# A nanobody against a response regulator receiver protein

The target was a response regulator receiver protein from Pirellulaceae, possibly one domain of a longer chain.

Target sequence: MKSTVLFLSGDLIFASRVRAACESADKTFSLAGRLPEELNEDVGWVIVDLSTRNGVVAELMPTVSRVCPEARVVAYGPHVQVARLKGAREAGVPTVLTRGQFDAGLSSMFAD

Its site combined helical residues (Leu12, Ile13, Ser16, Arg19, Glu23, Arg53, Arg84), strand residues (Ser9, Phe29, Leu31, Ala32) and loop residues (Gly10, Asp11, Gly33, Arg34, Thr52, Gln81). The binder was a 118-residue nanobody with three binding loops, CDR1 to CDR3, numbered here sequentially along the chain rather than by an antibody scheme.

Starting binder: QVQLQESGGGLVQPGGSLRLSCAASGSTISNRHVGWYRQVPGKERELVATILADGGTMFADSARGRFTISRGNAKNTVYLQMNNLKPEDTAVYYCWSLPPYSYGDETWGQGTQVTVSS

In silico complex, binder last:
């Protein structure tokens, strides 16, 4: 069973690029507005686009701990949205990137 | 395979309202993510609003409090209700759709012109 990359974003154009990266790494791509409290798939990554889904950040890590504790969690946002980047770090997200850093690493991000 | 057709654009006075429609054919739209984007000549398309397959919605800051997005699944259509329109809302509006799974069509509509002018 392929591991799933759960992408929490409202930006569908960029979501298409993330989907292509998942396909290249033989990972399942899933796009949602939030991390649900019940999962029926193996979620290996949770990625939050802070520019469109900053509001999910407060509950993100508690929910991950309950439903997919082994998942790698990444948040990214525009460099200029300093408060959102800081807020994600304070919420305990292990990896917080600028949009440029995320984009630069995207082609190899989901490699095993 | 899925085709999108935008409609409902036109000329409107500042403060007016329009409802844009994104009608789908060739597949159902109810399980797809759908976004509205707009483009002013010489600029990149910018996100206006999104409705995800799970029902989640998102709005650009310029649209918050003025626009709403909804589904009319019986008509295989997604709507953008635009209220209190301003001249800076003038653009070609496009809908975009992405399937909920790893495979499948992603597609744009042809666009509908919205012009807000006195």
């Amino acid at each position: 069973m392929k591991s799933t990359v759960l992408f929490l974003s409202g930006d569908l154009i960029f979501a298409s690029r993330v989907r292509a990266a998942c396909e290249s790494a033989d990972k399942t791509f899933s796009l949602a507005g939030r991390l649900p409290e019940e999962l029926n798939e193996d979620v290996g990554w949770v990625i939050v686009d802070l520019s469109t889904r900053n509001g999910v950040v407060a509950e993100l890590m508690p929910t991950v701990s309950r439903v997919c504790p082994e998942a790698r969690v990444v948040a990214y946002g525009p460099h200029v949205q300093v408060a959102r980047l800081k807020g994600a770090r304070e919420a305990g997200v292990p990896t917080v990137l600028t949009r440029g850093q995320f984009d630069a690493g995207l082609s190899s991000m989901f490699a095993d | 395979q899925v085709q999108l057709q935008e409609s409902g654009g036109g000329l409107v006075q500042p403060g007016g309202s329009l409802r844009l429609s994104c009608a789908a054919s060739g597949s159902t739209i109810s399980n797809r993510h759908v976004g509205w984007y707009r483009q002013v000549p010489g600029k990149e398309r910018e996100l206006v609003a999104t409705i995800l397959a799970d029902g989640g919605t998102m709005f650009a800051d310029s649209a918050r409090g003025r626009f709403t997005i909804s589904r009319g699944n019986a008509k295989n259509t997604v709507y953008l209700q635009m209220n209190n329109l301003k001249p800076e809302d003038t653009a070609v509006y496009y809908c975009w759709s992405l399937p909920p799974y790893s495979y499948g069509d992603e597609t744009w509509g042809q666009g509908t012109q919205v012009t807000v002018s006195s």

Nothing here rests on a binding experiment: every structure and effect was predicted. Each design added one mutation to the parent sequence, meaning the best binder up to that point, and was compared with it.

## The three loops at the site

The binder with leucine 98 to isoleucine, in CDR3, was predicted to underperform the parent sequence by a wide margin. Leu98 had only grazed the target, near Leu12, Ala15, Ser16, Arg19, Phe29 and Leu31, yet the variant could not be placed reliably. Isoleucine is the same size but branches next to the backbone, so shape may have mattered more than hydrophobicity. Leucine stayed.

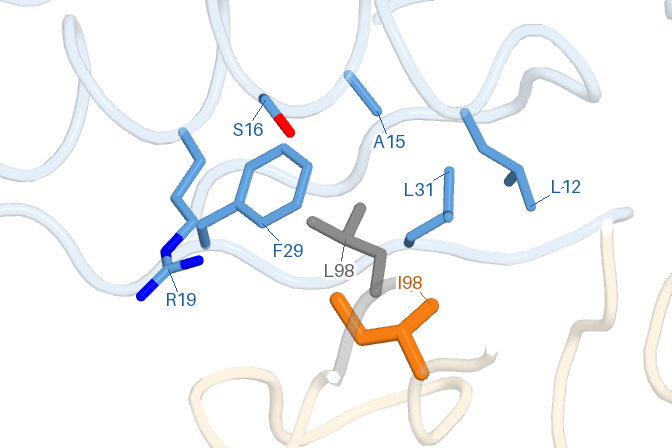
Leucine 98 to isoleucine near target Leu12, Ser16, Arg19 and Leu31, with the old side chain in gray, the new one in orange and target residues in blue. Throughout, dashed lines are the polar contacts of just the one model drawn; the discussion ignores those that don't recur across predictions.

Applied to the parent sequence, glycine 56 to glutamate favored binding in the model. This CDR2 glycine had made no lasting contact, whereas glutamate lay against target Gly33 and formed a salt bridge with target Arg34. An acidic side chain reaching a basic neighbor was the likely source of the gain, and Glu56 was carried forward.

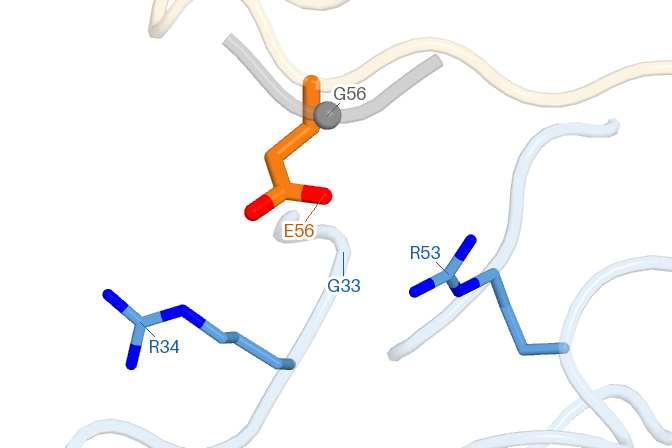
Glycine 56 to glutamate, with target Gly33, Arg34 and Arg53.

It would seem that leucine 52 to glutamate, also in CDR2, left predicted affinity much lower. Leu52 had rested against target Leu31 and Ala32, and without it no dependable complex emerged. Those nonpolar neighbors could offer a carboxylate little in return for the water it would shed, which may have been part of the cost. Leucine was retained.

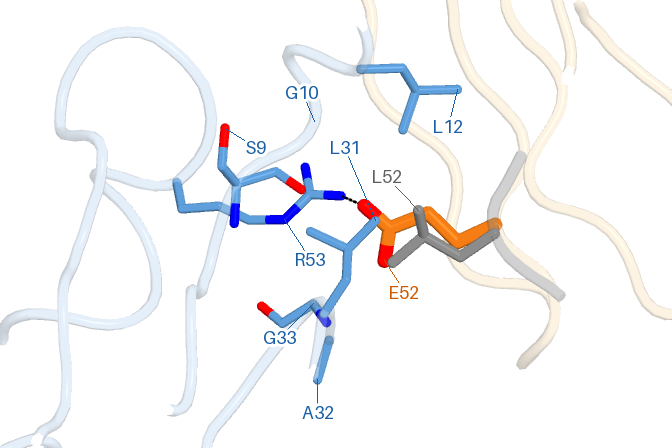
Leucine 52 to glutamate, with target residues including Leu31, Ala32 and Gly33.

The binder with histidine 33 to valine, in CDR1, was expected to bind far less well than the parent sequence. The histidine ring had lain against target Leu12 and Leu31, while the variant found no convincing position. Valine suits leucines chemically, but it was perhaps too short to span both as the flat ring had. The mutation was dropped.

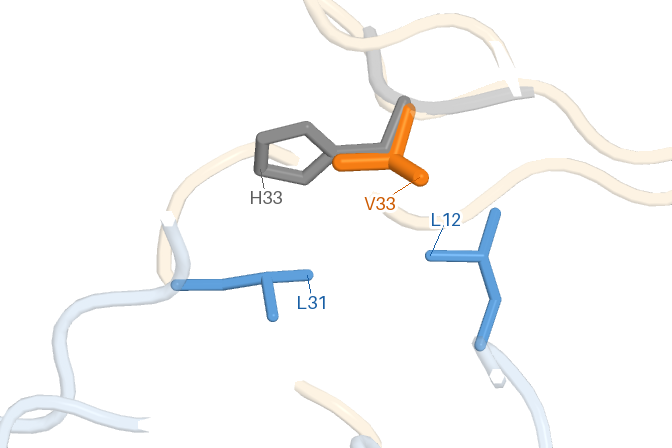
Histidine 33 to valine, with the variant laid onto the earlier design's pose beside target Leu12 and Leu31.

## The far end of CDR3, and CDR1

Applied to the parent sequence, glycine 104 to aspartate strongly favored predicted binding. Gly104 had brushed target Arg19, and the aspartate itself held no steady contact. The new interactions appeared elsewhere in CDR3: the backbone of Pro99 hydrogen-bonded to target Arg19, and Ser102 to target Glu23. Replacing a flexible glycine may have settled the loop into a shape that presented those groups better. Asp104 joined Glu56 in the parent sequence.

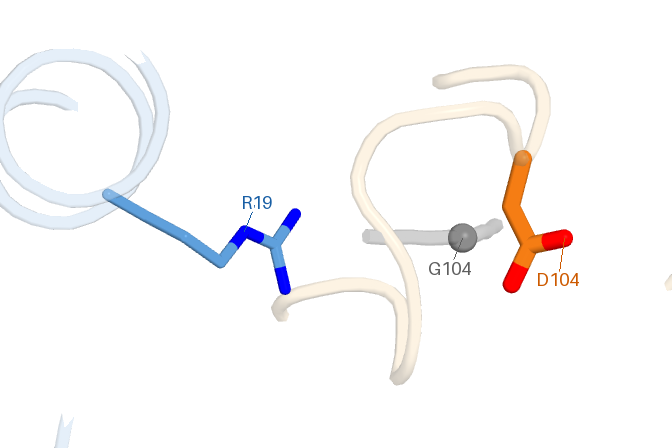
Glycine 104 to aspartate, with target Arg19.

It would seem that valine 34 to asparagine, in CDR1, left computed affinity far lower. Val34 had only a marginal contact with target Leu12, too little to explain why the variant lacked a reliable pose. This position usually points into a nanobody's core, where a polar amide could have disturbed the support for the loop. Valine was kept.

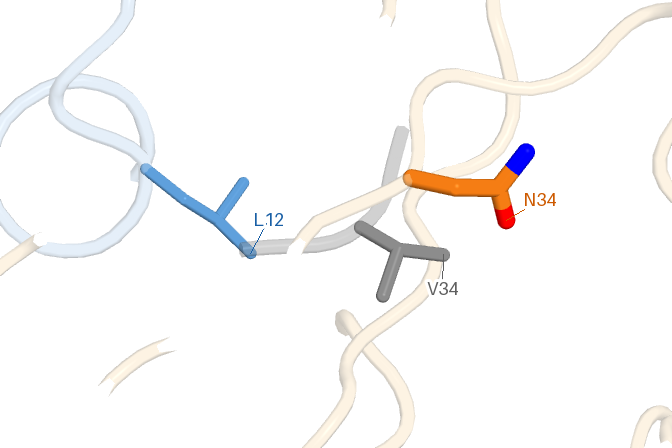
Valine 34 to asparagine, with target Leu12.

The binder with glutamate 106 to lysine, in CDR3, roughly matched the parent sequence in predicted binding. Glu106 had hydrogen-bonded to target Ser16, and lysine made no persistent contact in its place. Since both losing the bond and reversing the charge were tolerated, this contact probably contributed little. With nothing gained, glutamate remained.

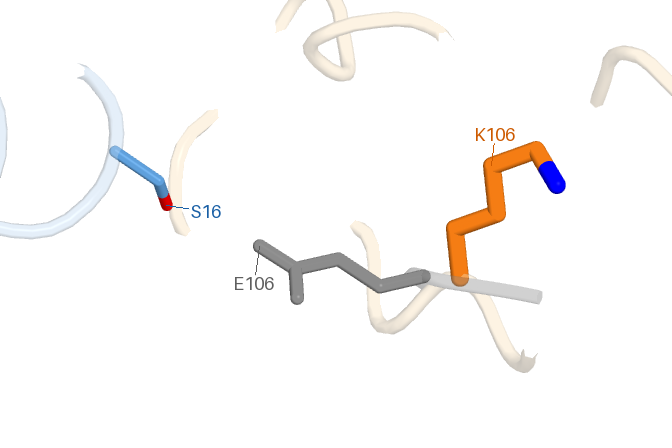
Glutamate 106 to lysine, with target Ser16.

## CDR2 and the tip of CDR3

Applied to the parent sequence, threonine 50 to tyrosine heavily disfavored modelled binding. In CDR2, Thr50 had hydrogen-bonded to the backbone of target Gly10 and fitted against both Gly10 and Leu12. The tyrosine variant gave no trustworthy complex. Tyrosine also carries a hydroxyl, but at the end of a large ring, which probably could not fit where the binder approached the target's backbone so closely. Threonine stayed.

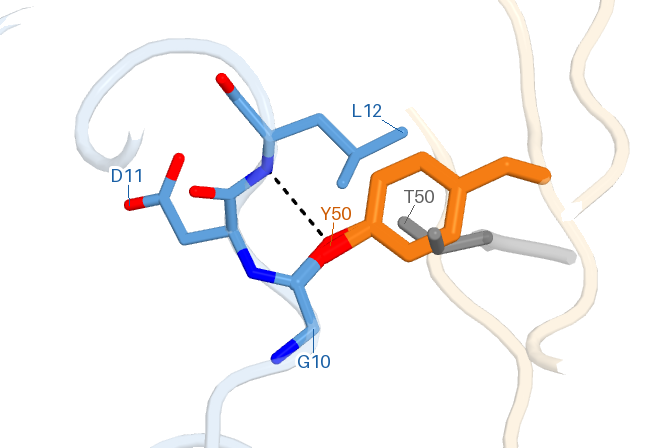
Threonine 50 to tyrosine, with target Gly10, Asp11 and Leu12.

It would seem that tyrosine 101 to histidine, in CDR3, left predicted affinity much lower. Tyr101 had only skimmed target Arg19, and His101 actually gained a hydrogen bond to that residue through its backbone. The contacts therefore did not explain the loss, a reminder that an extra hydrogen bond need not improve a design. The mutation was not kept.

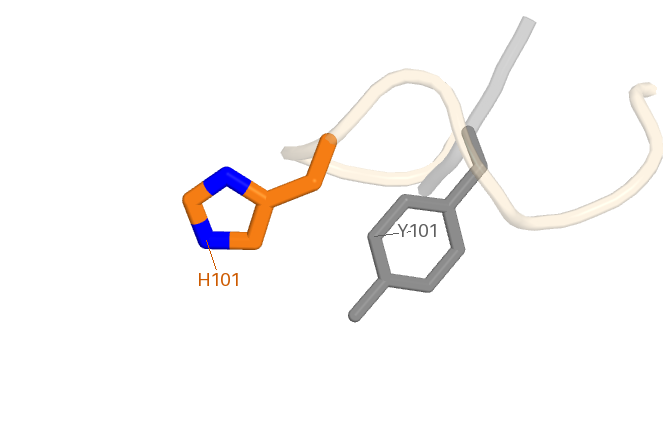
Tyrosine 101 to histidine, with the old binder laid onto the new pose and no target residue close enough to be drawn.

The binder with leucine 52 to isoleucine was predicted to fall far short of the parent sequence. Leucine's contacts with target Leu31 and Ala32 gave way to no stable contact at all. Because isoleucine is just as nonpolar, charge could not be the whole story at this position. Together with the glutamate result, this suggested a need for leucine's particular reach and shape, and Leu52 remained.

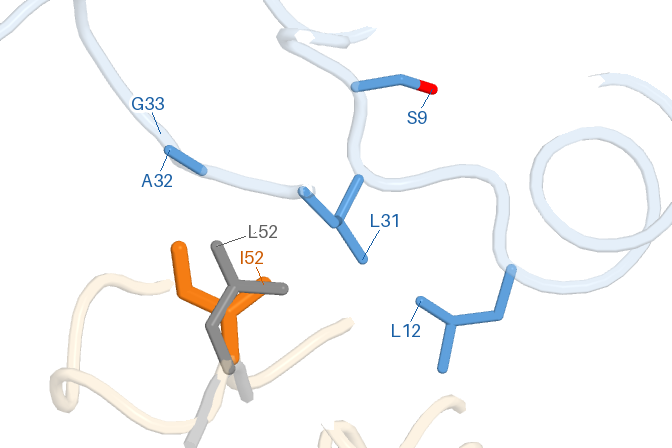
Leucine 52 to isoleucine, with target residues including Leu12, Leu31 and Ala32.

Applied to the parent sequence, tyrosine 101 to phenylalanine was about neutral for predicted binding. Phenylalanine kept the same glancing contact with target Arg19, so the hydroxyl appeared dispensable. Set beside histidine, this hinted that the position preferred a larger, less polar six-membered ring, perhaps for the sake of the loop's own structure. The parent sequence kept tyrosine.

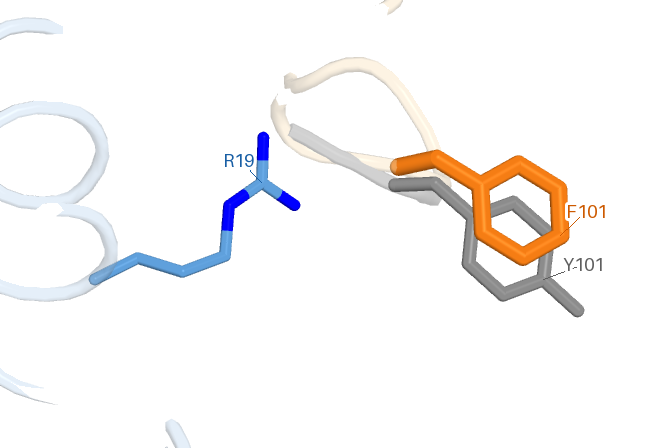
Tyrosine 101 to phenylalanine, with target Arg19.

It would seem that methionine 58 to alanine, in CDR2, left modelled affinity higher. Met58 had pressed against target Ser9, Gly10 and Arg53, whereas alanine only lightly touched Gly10, Thr52 and Arg53. Nearby, binder Asp54 gained a hydrogen bond to the backbone of target Gly33, and the backbone of binder Thr57 gained one to target Arg53, although binder Leu52 lost its contact with target Ala32. Removing bulk plausibly let the loop reseat and make these polar contacts. Ala58 was carried forward alongside Glu56 and Asp104.

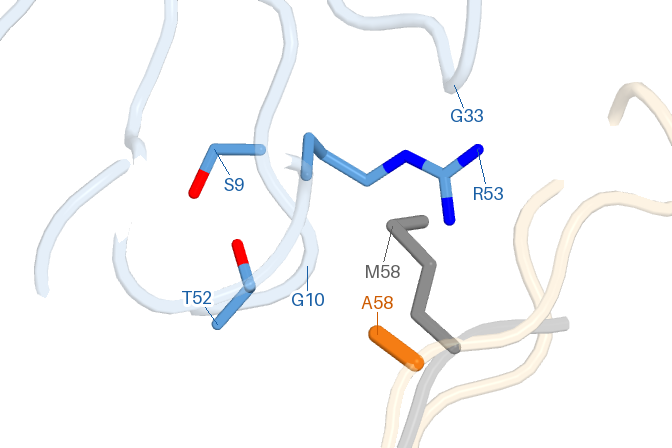
Methionine 58 to alanine, with target Ser9, Gly10, Gly33, Thr52 and Arg53.

## The base of CDR3 and the CDR2 turn

The binder with leucine 98 to isoleucine, now made in this newer background, was predicted to bind far more weakly than the parent sequence. Leu98 by then sat against target Ser16 and Arg19, while isoleucine merely grazed Leu31. Binder Tyr103 moved against target Arg19, Phe29 and Leu31, but the hydrogen bonds from binder Pro99 to target Arg19 and binder Ser102 to target Glu23 disappeared. The altered branching seemed to rearrange CDR3, and the new packing did not compensate. Leucine again stayed.

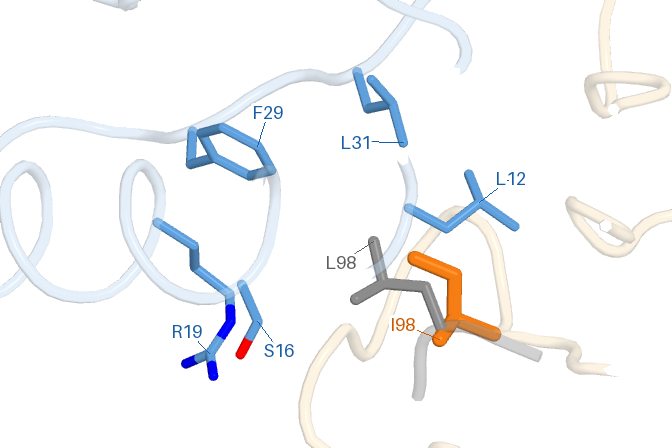
Leucine 98 to isoleucine in the newer background, with target Leu12, Ser16, Arg19, Phe29 and Leu31.

Applied to the parent sequence, tryptophan 96 to leucine made little difference to computed binding. Both side chains, at the base of CDR3, lay against target Leu12, suggesting that a smaller hydrophobic residue could do the job. Three other binder contacts lapsed without evident penalty: Tyr37 with the backbone of target Ile13, Leu98 with target Ser16, and Pro99 with target Arg19. Tryptophan was retained.

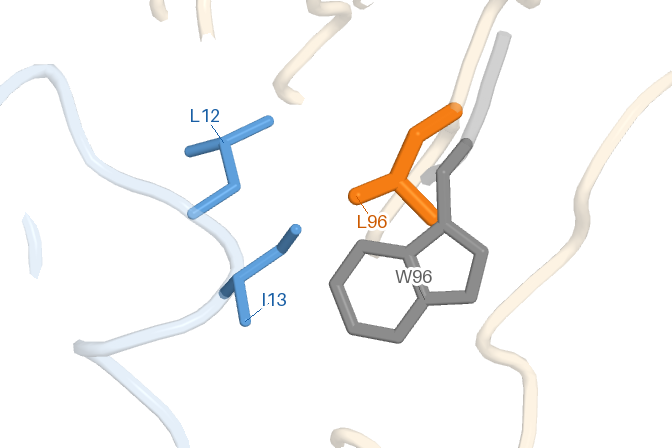
Tryptophan 96 to leucine, with target Leu12 and Ile13.

It would seem that leucine 52 to asparagine left predicted affinity far lower. Leu52 had still been in contact with target Leu31, and the variant could not be positioned with confidence. Asparagine branches at the same atom as leucine but is polar. Taken with glutamate and isoleucine, it implied that both nonpolar character and the right shape were needed, so leucine was kept.

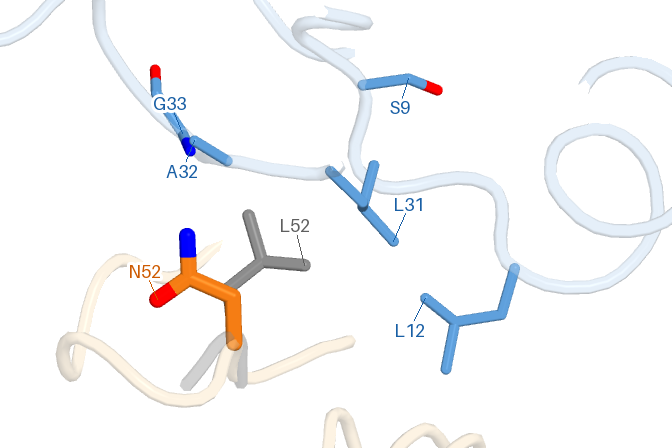
Leucine 52 to asparagine, with the variant laid onto the earlier design's pose near target Leu12, Leu31 and Ala32.

The binder with threonine 57 to methionine, in CDR2, underperformed the parent sequence badly in the prediction. The backbone hydrogen bond to target Arg53 survived, as it needed no particular side chain. The losses came in CDR3, where Leu98 left target Ser16, Pro99 lost its bond to target Arg19, and Ser102 lost its bond to target Glu23. The binder may have shifted as a whole, though the local contacts did not show why. Threonine remained.

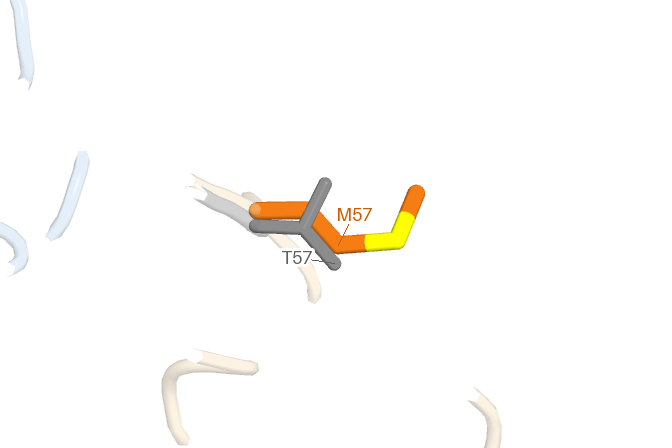
Threonine 57 to methionine, with no target residue close enough to be drawn.

## The whole interface

The best design carried glycine 56 to glutamate, methionine 58 to alanine and glycine 104 to aspartate. It was predicted to bind far better than the starting nanobody, with a confidently modelled interface.

Final binder: QVQLQESGGGLVQPGGSLRLSCAASGSTISNRHVGWYRQVPGKERELVATILADGETAFADSARGRFTISRGNAKNTVYLQMNNLKPEDTAVYYCWSLPPYSYDDETWGQGTQVTVSS

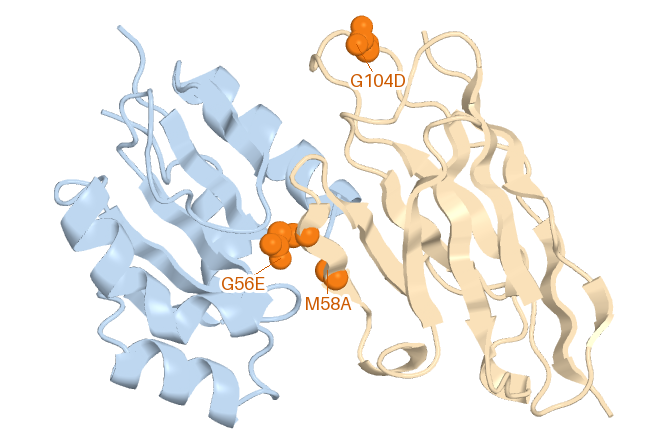
The whole final complex, with the target in pale blue, the binder in pale orange and the side chains that differ from the start as orange spheres.

At the center, the predictions favored a close fit over target Gly10, Leu12 and Leu31: on the binder, a histidine ring at 33, a small threonine at 50 and leucine at 52. Position 96 accepted either tryptophan or leucine. Framework residues Tyr37 and Trp108 covered target Ile13, with Tyr37 also hydrogen-bonding to target Asp11, but neither was varied.

Along CDR2, the predictions favored an acid at 56, which finally paired with both target Arg34 and Arg53, together with threonine at 57 and a small residue at 58. In CDR3 they favored leucine at 98, tyrosine or phenylalanine at 101, and aspartate at 104, with Pro99 and Ser102 reaching target Arg19 and Glu23. Charge at 106 mattered little.

The predictions argued against bulk at binder position 50, valine at 33, a polar residue at 34 or 52, methionine at 57 and histidine at 101. They also disfavored isoleucine at 52 or 98, where even the seemingly conservative swap from leucine was costly.